A surface that mixes nonpolar side chains, charged groups and backbone amides poses a chemical problem: a binder must cover the greasy parts while compensating the polar groups that it strips of water. Here that surface belonged to the flagellar assembly factor FliW from Ignavibacteria, and the binder was a nanobody (VHH). All structures and binding outcomes were predicted by computer from a modelled interface, and none was measured.

The target sequence was: MSDIKEIKFNLIKVTTEQFAALDIPTEDQKIVFNSSFKFGLSFEEKRIGVFTNFSYLTDKMPFLLLESGCHFTIEEDYWDKISNKETKSALLPKGFVSHLLMLSVGTARGILHAKTENTPYNEFIIPLINVTEAVKADIELSDNREIK

The starting nanobody was: DVQLVESGGGSVQAGGSLRLSCAASGKTSSLFLMGWFRQAPGKEREGVAAGDRRFGNTYYADSVKGRFTVSLDNAENTVYLQMNSLKPEDTALYYCAAIPRNAEITSGSSKYPYWGQGTQVTVSS

Backbone model:
Amino acid sequence: MSDIKEIKFNLIKVTTEQFAALDIPTEDQKIVFNSSFKFGLSFEEKRIGVFTNFSYLTDKMPFLLLESGCHFTIEEDYWDKISNKETKSALLPKGFVSHLLMLSVGTARGILHAKTENTPYNEFIIPLINVTEAVKADIELSDNREIK
Amino acid sequence: DVQLVESGGGSVQAGGSLRLSCAASGKTSSLFLMGWFRQAPGKEREGVAAGDRRFGNTYYADSVKGRFTVSLDNAENTVYLQMNSLKPEDTALYYCAAIPRNAEITSGSSKYPYWGQGTQVTVSS
């Protein structure tokens, strides 16, 4: 049996940072979907946090909101390739960031389903997200305390 | 326990400008979204604009897009509504409202959990 090849990163924690469900829109109300993303770095723990924020609006105001976080540890060999110990920073290639974001969007989709199961809100699905449009360049992250 | 207090309302002629402020006090670090609603006499309350504190996203009703700007001062726990090119149909009682980070689904009355008392805006022809 051949050796198992290296694993570059692992998902170690999933969080629900914000969830709110307000009035259900009527059939007449136009519904708009918004998304935004943030990344965090714990240099000491070799950990990257990916935070996704999704909201559904009537043509007026948000009525369904979810922010979730996916926390990944980075395997030592890959960490050595992307990190700078002098600046306590990491340069994440856009392909890697896109991959982490895609996983995190999928996770958020599952959380939204679970949070809304057996309610009228369960009809709202986070659409497929074009991560190539969302992540156009390599991202440099400095050590920050997104979570204390 | 969060308290919201609006200010800046008043009377102005059509085409004029006003700036509303909403100061939050109490356990404000938990607030995620702050925004503005309005209610004209005999009409239902409607959303106007909102801003989120964590991602900086802003939201606007179609009727005010391009004329109104919402902004947040997180250090002062204050949300602003800059209203330009005002029209008589903007006449209403304007309310500040807010959602905490961990609001949950509530039955029947899942509106914003925190509201101010309102400030009157009157736009004359």

Residues were numbered sequentially along each chain, not by an antibody scheme. Each variant was made from the parent, the best design up to that point. The starting nanobody could not be placed reliably on FliW.

The variant I99F+K111Y, in CDR3, was predicted to bind worse than the starting design. It put aromatic rings in place of an aliphatic side chain and a positive one. Neither design had a dependable pose, so contacts could not explain the difference.

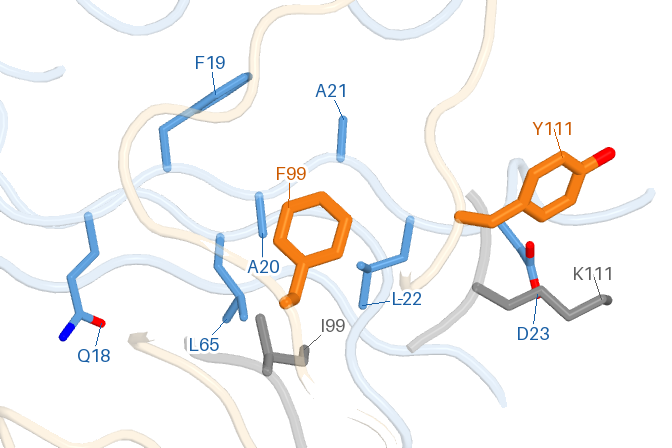
I99F+K111Y near FliW Phe19, Leu22 and Asp23, with old side chains in gray, new ones in orange and target residues in blue. These views use one predicted model apiece and draw its polar contacts as dashes; the text counts only contacts that most of the models share.

With I105L+S110H, also in CDR3, predicted binding was about the same, and the parent was kept. Leu105 lay against FliW Ala21, Thr119 and Tyr121, while His110 met FliW Asp23 through packing and a backbone hydrogen bond. These plausible contacts brought no clear advantage.

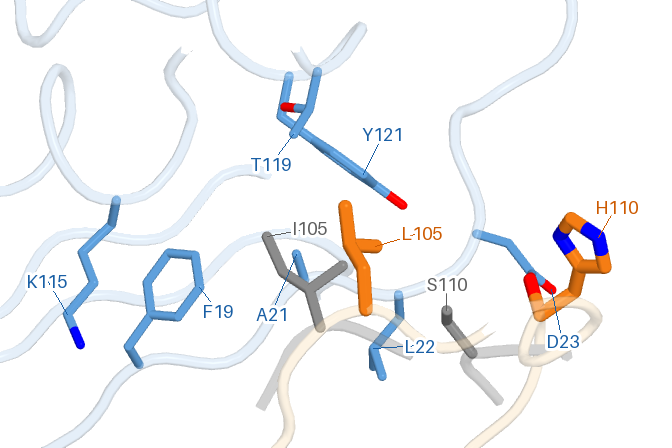
I105L+S110H beside FliW Ala21, Asp23, Thr119 and Tyr121.

The CDR2 variant D52Y+N57T was predicted to bind worse. It exchanged a carboxylate for a phenol and an amide for a branched alcohol, but its placement was too uncertain to suggest a cause.

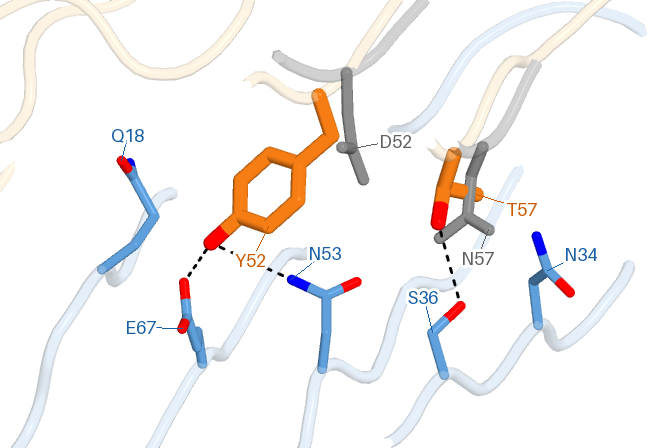
D52Y+N57T with FliW Gln18, Ser36, Asn53 and Glu67.

D52N+R101K left predicted binding essentially unchanged and was not retained. Asn52 in CDR2 hydrogen-bonded to FliW Gln18. Lys101 in CDR3 formed a main-chain hydrogen bond with the backbone of FliW Phe19, an interaction that made no direct use of its charge.

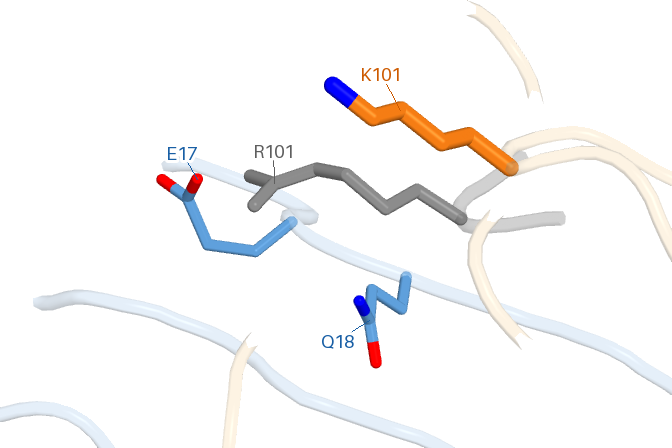
R101K next to FliW Glu17 and Gln18.

The CDR3 variant R101N+E104L was predicted to bind better and became the parent. Asn101 hydrogen-bonded to the backbone of FliW Glu17 and Phe19, and Leu104 rested on FliW Tyr121. A short amide can satisfy the peptide groups of a strand with little loss of flexibility, and leucine suits an aromatic face better than a carboxylate does. Either mutation, or both, could have supplied the gain.

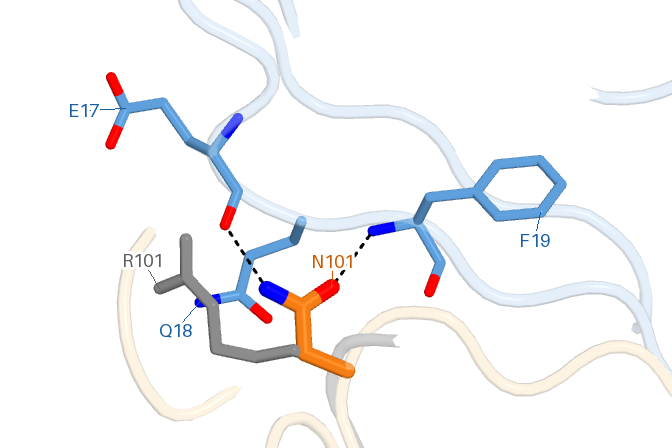
R101N at FliW Glu17, Gln18 and Phe19, with the old binder superimposed on the new pose.

D52Y+N102G was predicted to bind worse than this new parent. Asp52 had only grazed FliW Asn53, whereas Asn102 in CDR3 had paired its backbone with FliW Phe19 and hydrogen-bonded to FliW Lys115. The variant had no reliable pose. Glycine may have loosened the loop and removed a polar anchor, although an effect of Tyr52 could not be excluded.

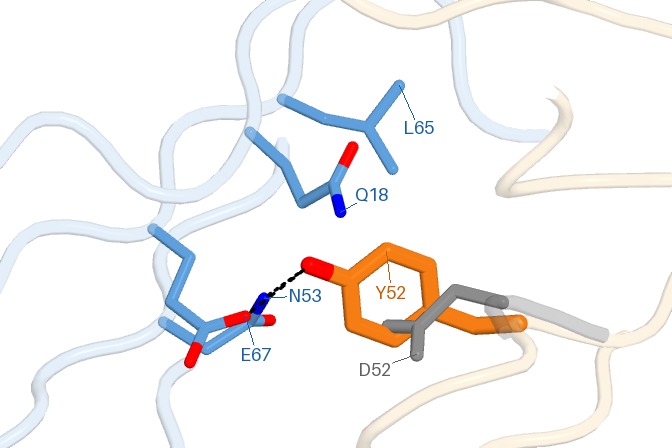
D52Y among FliW Gln18, Asn53, Leu65 and Glu67.

For I99V+S110N, in CDR3, the prediction was far better binding, and both mutations were carried forward. Val99 covered FliW Leu22 as isoleucine had. Ser110 had leaned on FliW Asp23, while Asn110 only brushed Leu22. Elsewhere, binder Tyr59 gained a hydrogen bond to FliW Ser55, and binder Leu104 reached FliW Thr119. The local contacts did not explain so large a gain, which may have reflected a resettling of the loop.

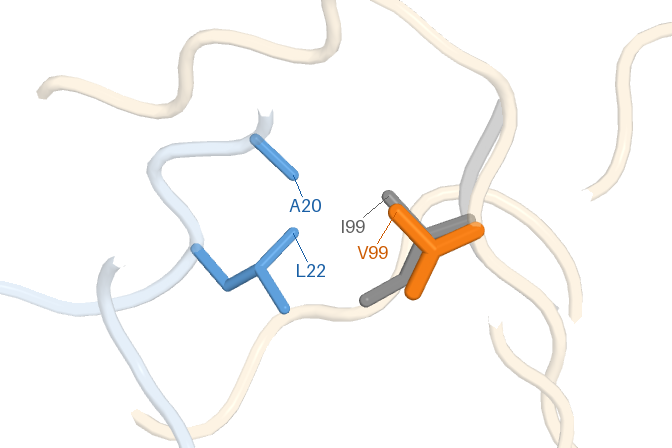
I99V alongside FliW Ala20 and Leu22.

The variant Y59I+G108A was predicted to bind far worse. Ile59 in CDR2 kept tyrosine's packing against FliW Leu57 and Pro62 but had no hydroxyl for FliW Ser55. In CDR3, Ala108 lost glycine's marginal contact with FliW Asp23. Binder Leu33 and Leu104 also parted from FliW Leu65 and Thr119, respectively, suggesting a wider disturbance that a new contact between binder Phe37 and FliW Met61 did not offset.

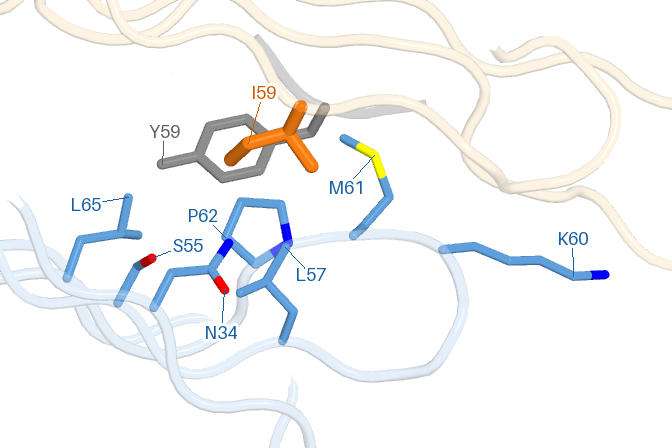
Y59I facing FliW Ser55, Leu57 and Pro62.

Y59R+I105K was likewise predicted to bind far worse. Arg59 lay along FliW Asn34 and Leu57, giving up the Ser55 bond and Pro62 packing. Lys105 preserved isoleucine's contacts with FliW Ala21, Leu22 and Tyr121, which relied largely on backbone hydrogen bonds. Binder Leu33 shifted from FliW Leu65 to Pro62, and binder Phe32 and Asn57 lost their respective holds on FliW Phe19 and Asn53. Bringing charges beside nonpolar residues may have been costly at either position.

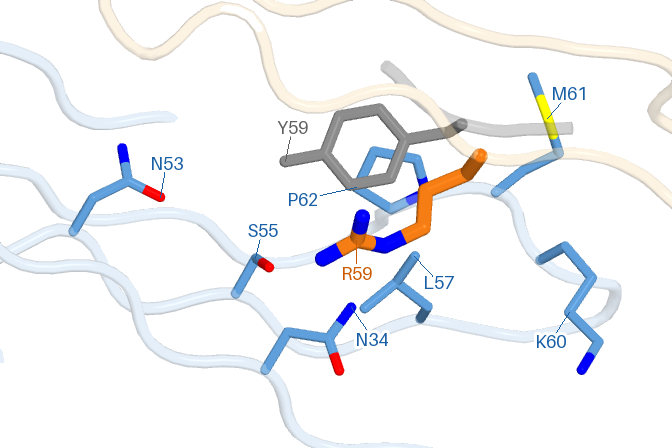
Y59R near FliW Asn34, Ser55, Leu57 and Pro62.

Introducing F55Y+Y59L into CDR2 gave a variant predicted to bind far worse. Binder Phe55 had nestled among FliW Ser36, Phe37, Lys38, Phe51, Asn53 and Glu67, where an added hydroxyl might have been crowded or left without a partner. Leucine at position 59 removed the ring that had covered FliW Leu57 and Pro62. The variant could not be positioned with confidence, so both explanations remained tentative.

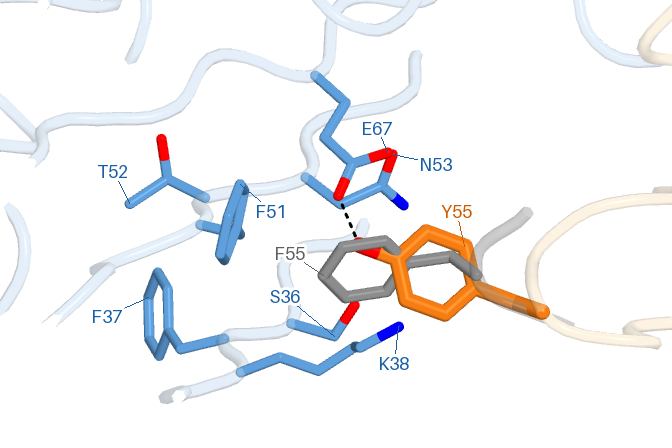
F55Y among FliW Ser36, Phe37, Lys38, Phe51, Asn53 and Glu67.

The CDR3 variant N101T+S109Y was predicted to bind far worse. Thr101 still touched FliW Gln18 but lost asparagine's hydrogen bonds to the Glu17 and Phe19 backbone. Neither serine nor tyrosine at position 109 steadily contacted the target, which pointed to the missing amide without isolating it. Binder Arg54 and Ala103 gained backbone hydrogen bonds to FliW Lys38 and Phe19, while binder Tyr59 and Leu104 let go of FliW Ser55 and Thr119.

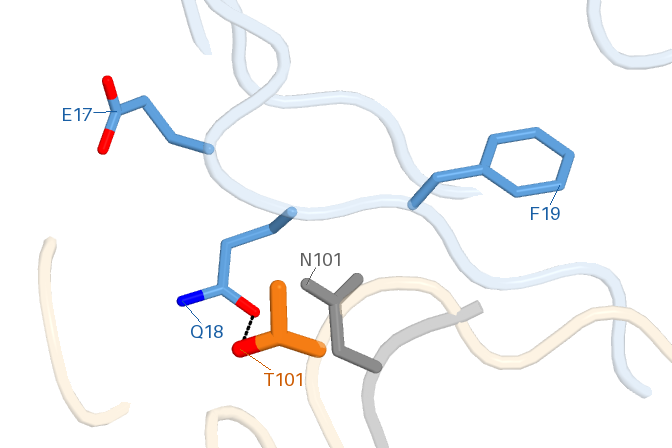
N101T beside FliW Glu17, Gln18 and Phe19.

With D52Y+R54G in CDR2, the nanobody was predicted to bind better, and this variant became the parent. Asp52 had hydrogen-bonded to FliW Asn53; Tyr52 instead packed against Gln18 and Leu65 and hydrogen-bonded to Glu67. Gly54 gave up arginine's salt bridges to FliW Glu17 and Glu67 and only skimmed Lys38. Because D52Y had appeared earlier in poorer variants that kept Arg54, removing the arginine may have freed room around FliW Gln18 and Glu67, although those variants also differed elsewhere. Binder Phe37 and Thr106 gained packing with FliW Met61 and Thr119, while binder Asn57 and Tyr59 lost their hydrogen bonds to FliW Asn53 and Ser55.

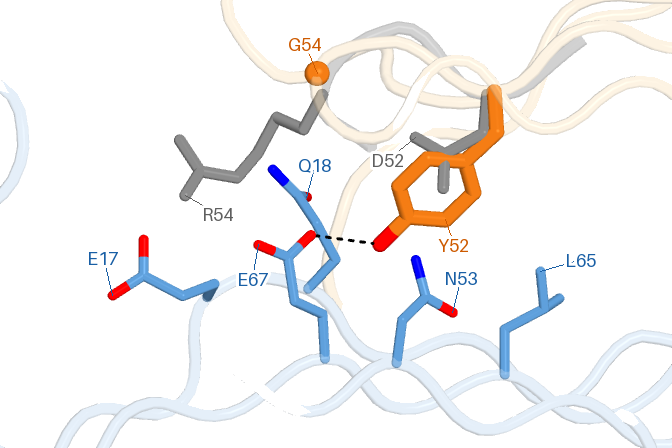
D52Y+R54G with FliW Glu17, Gln18, Asn53, Leu65 and Glu67.

L33S+Y112L was predicted to bind far worse than that parent. Leu33 in CDR1 had covered FliW Leu65, and Tyr112 in CDR3 had covered FliW Leu22. Shrinking both side chains, and making one polar, plausibly weakened the hydrophobic packing, but no trustworthy pose was available to show it.

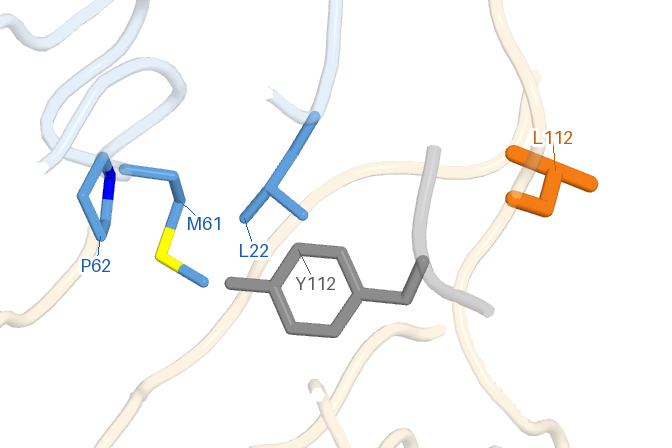
Y112L near FliW Leu22, Met61 and Pro62, with the variant superimposed on the parent's pose.

For N101K+N110S, in CDR3, predicted binding was far worse. Lys101 made a main-chain hydrogen bond with FliW Phe19 but lacked asparagine's bond to Glu17 and its packing against Gln18. Binder Ala103 also gained a backbone bond to FliW Phe19. Position 110 only grazed FliW Leu22 with either residue, so the contacts implicated position 101. However, N110S undid half of an earlier, strongly favorable pair and may also have mattered.

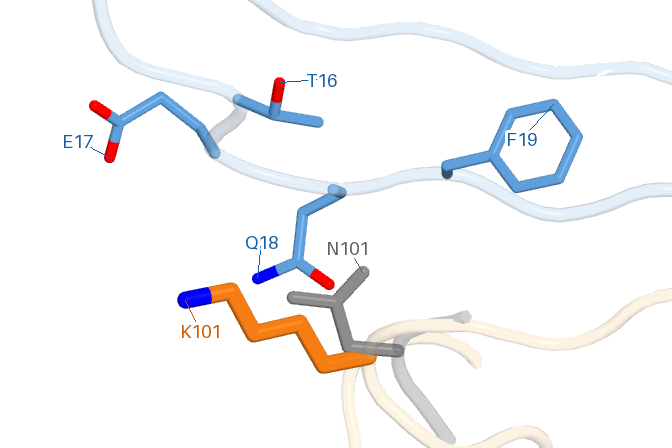
N101K alongside FliW Thr16, Glu17, Gln18 and Phe19.

The variant N57S+Y112L was predicted to bind far worse, and its pose was uncertain. Asn57 in CDR2 had made only glancing contact with FliW Ser36 and Asn53, whereas Tyr112 had lain against FliW Leu22. A second large loss involving Y112L suggested that leucine could not replace the broad aromatic ring, though this mutation was not tested alone.

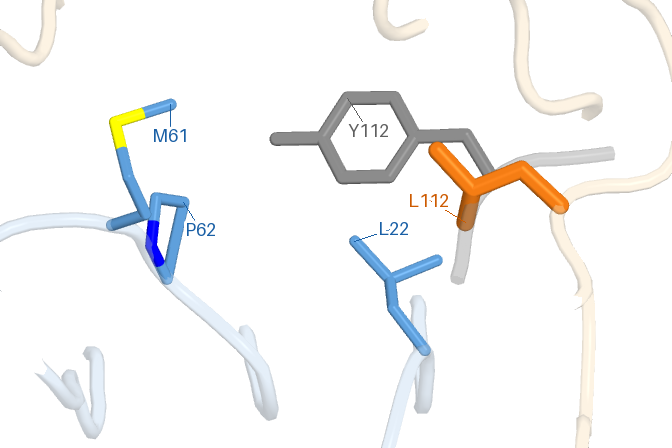
Y112L next to FliW Leu22, Met61 and Pro62.

Y59R+N101Q yielded a variant predicted to bind far worse, with no dependable placement. In the parent, Tyr59 had rested on FliW Leu57 and Pro62, and Asn101 had bonded to the backbone of FliW Glu17 and Phe19. Arginine removed the ring, while glutamine's extra methylene may have carried the amide out of register. Their effects could not be separated.

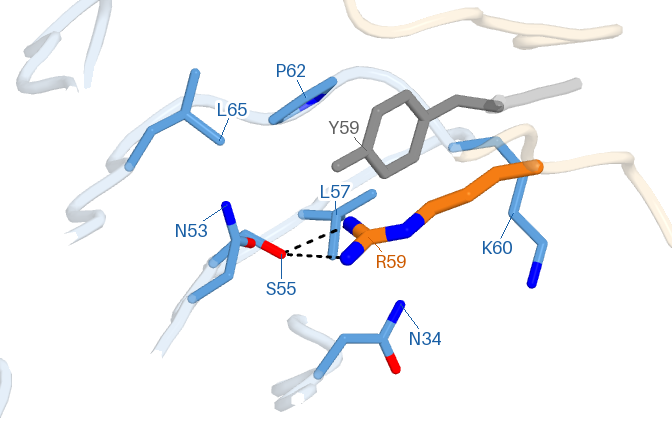
Y59R facing FliW Ser55, Leu57, Lys60 and Pro62.

The best design overall carried D52Y+R54G+I99V+R101N+E104L+S110N. It was predicted to bind far better than the starting nanobody, and its interface was modelled with confidence.

Its sequence was: DVQLVESGGGSVQAGGSLRLSCAASGKTSSLFLMGWFRQAPGKEREGVAAGYRGFGNTYYADSVKGRFTVSLDNAENTVYLQMNSLKPEDTALYYCAAVPNNALITSGSNKYPYWGQGTQVTVSS

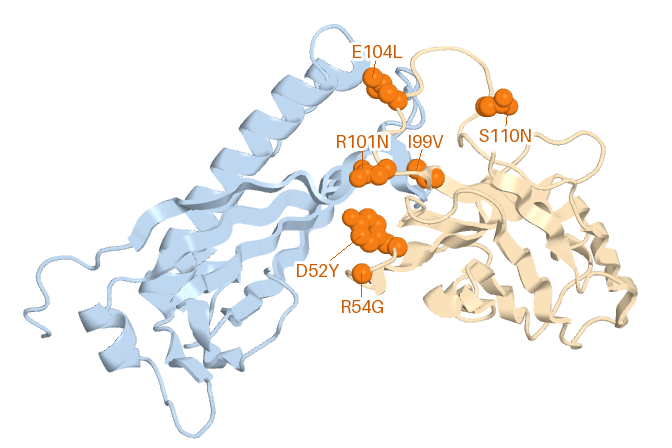
The final complex, with FliW in pale blue, the nanobody in pale orange and side chains that differ from the start as orange spheres.

The predictions favored a CDR3 that followed the FliW strand from Glu17 to Ala21. Binder Asn102, Ala103 and Ile105 paired main chain to main chain with it, and the short amide of Asn101 appeared well matched to its peptide groups. Around this pairing, binder Val99, Ile105 and aromatic Tyr112 covered FliW Leu22, while Leu104 and Thr106 met the target's Thr119 and Tyr121 region.

The other favored feature was an aromatic CDR2: Tyr52 against FliW Gln18, Leu65 and Glu67, accompanied by glycine at binder position 54; Phe55 beside FliW Phe37 and Phe51; and Tyr59 over FliW Leu57 and Pro62, where the ring seemed more important than the hydrogen bond. Binder Phe32, Leu33 and framework Phe37 extended the nonpolar cover, and binder Asp62 and Lys111 formed salt bridges with FliW Lys60 and Asp23.

The predictions disfavored variants that replaced binder Asn101 with threonine, lysine or glutamine, made position 59 aliphatic or charged, added a hydroxyl to Phe55, or shrank Leu33, Asn102 or Tyr112. Because mutations always came in pairs, each of these preferences was an inference, best supported where it recurred, at positions 59, 101 and 112.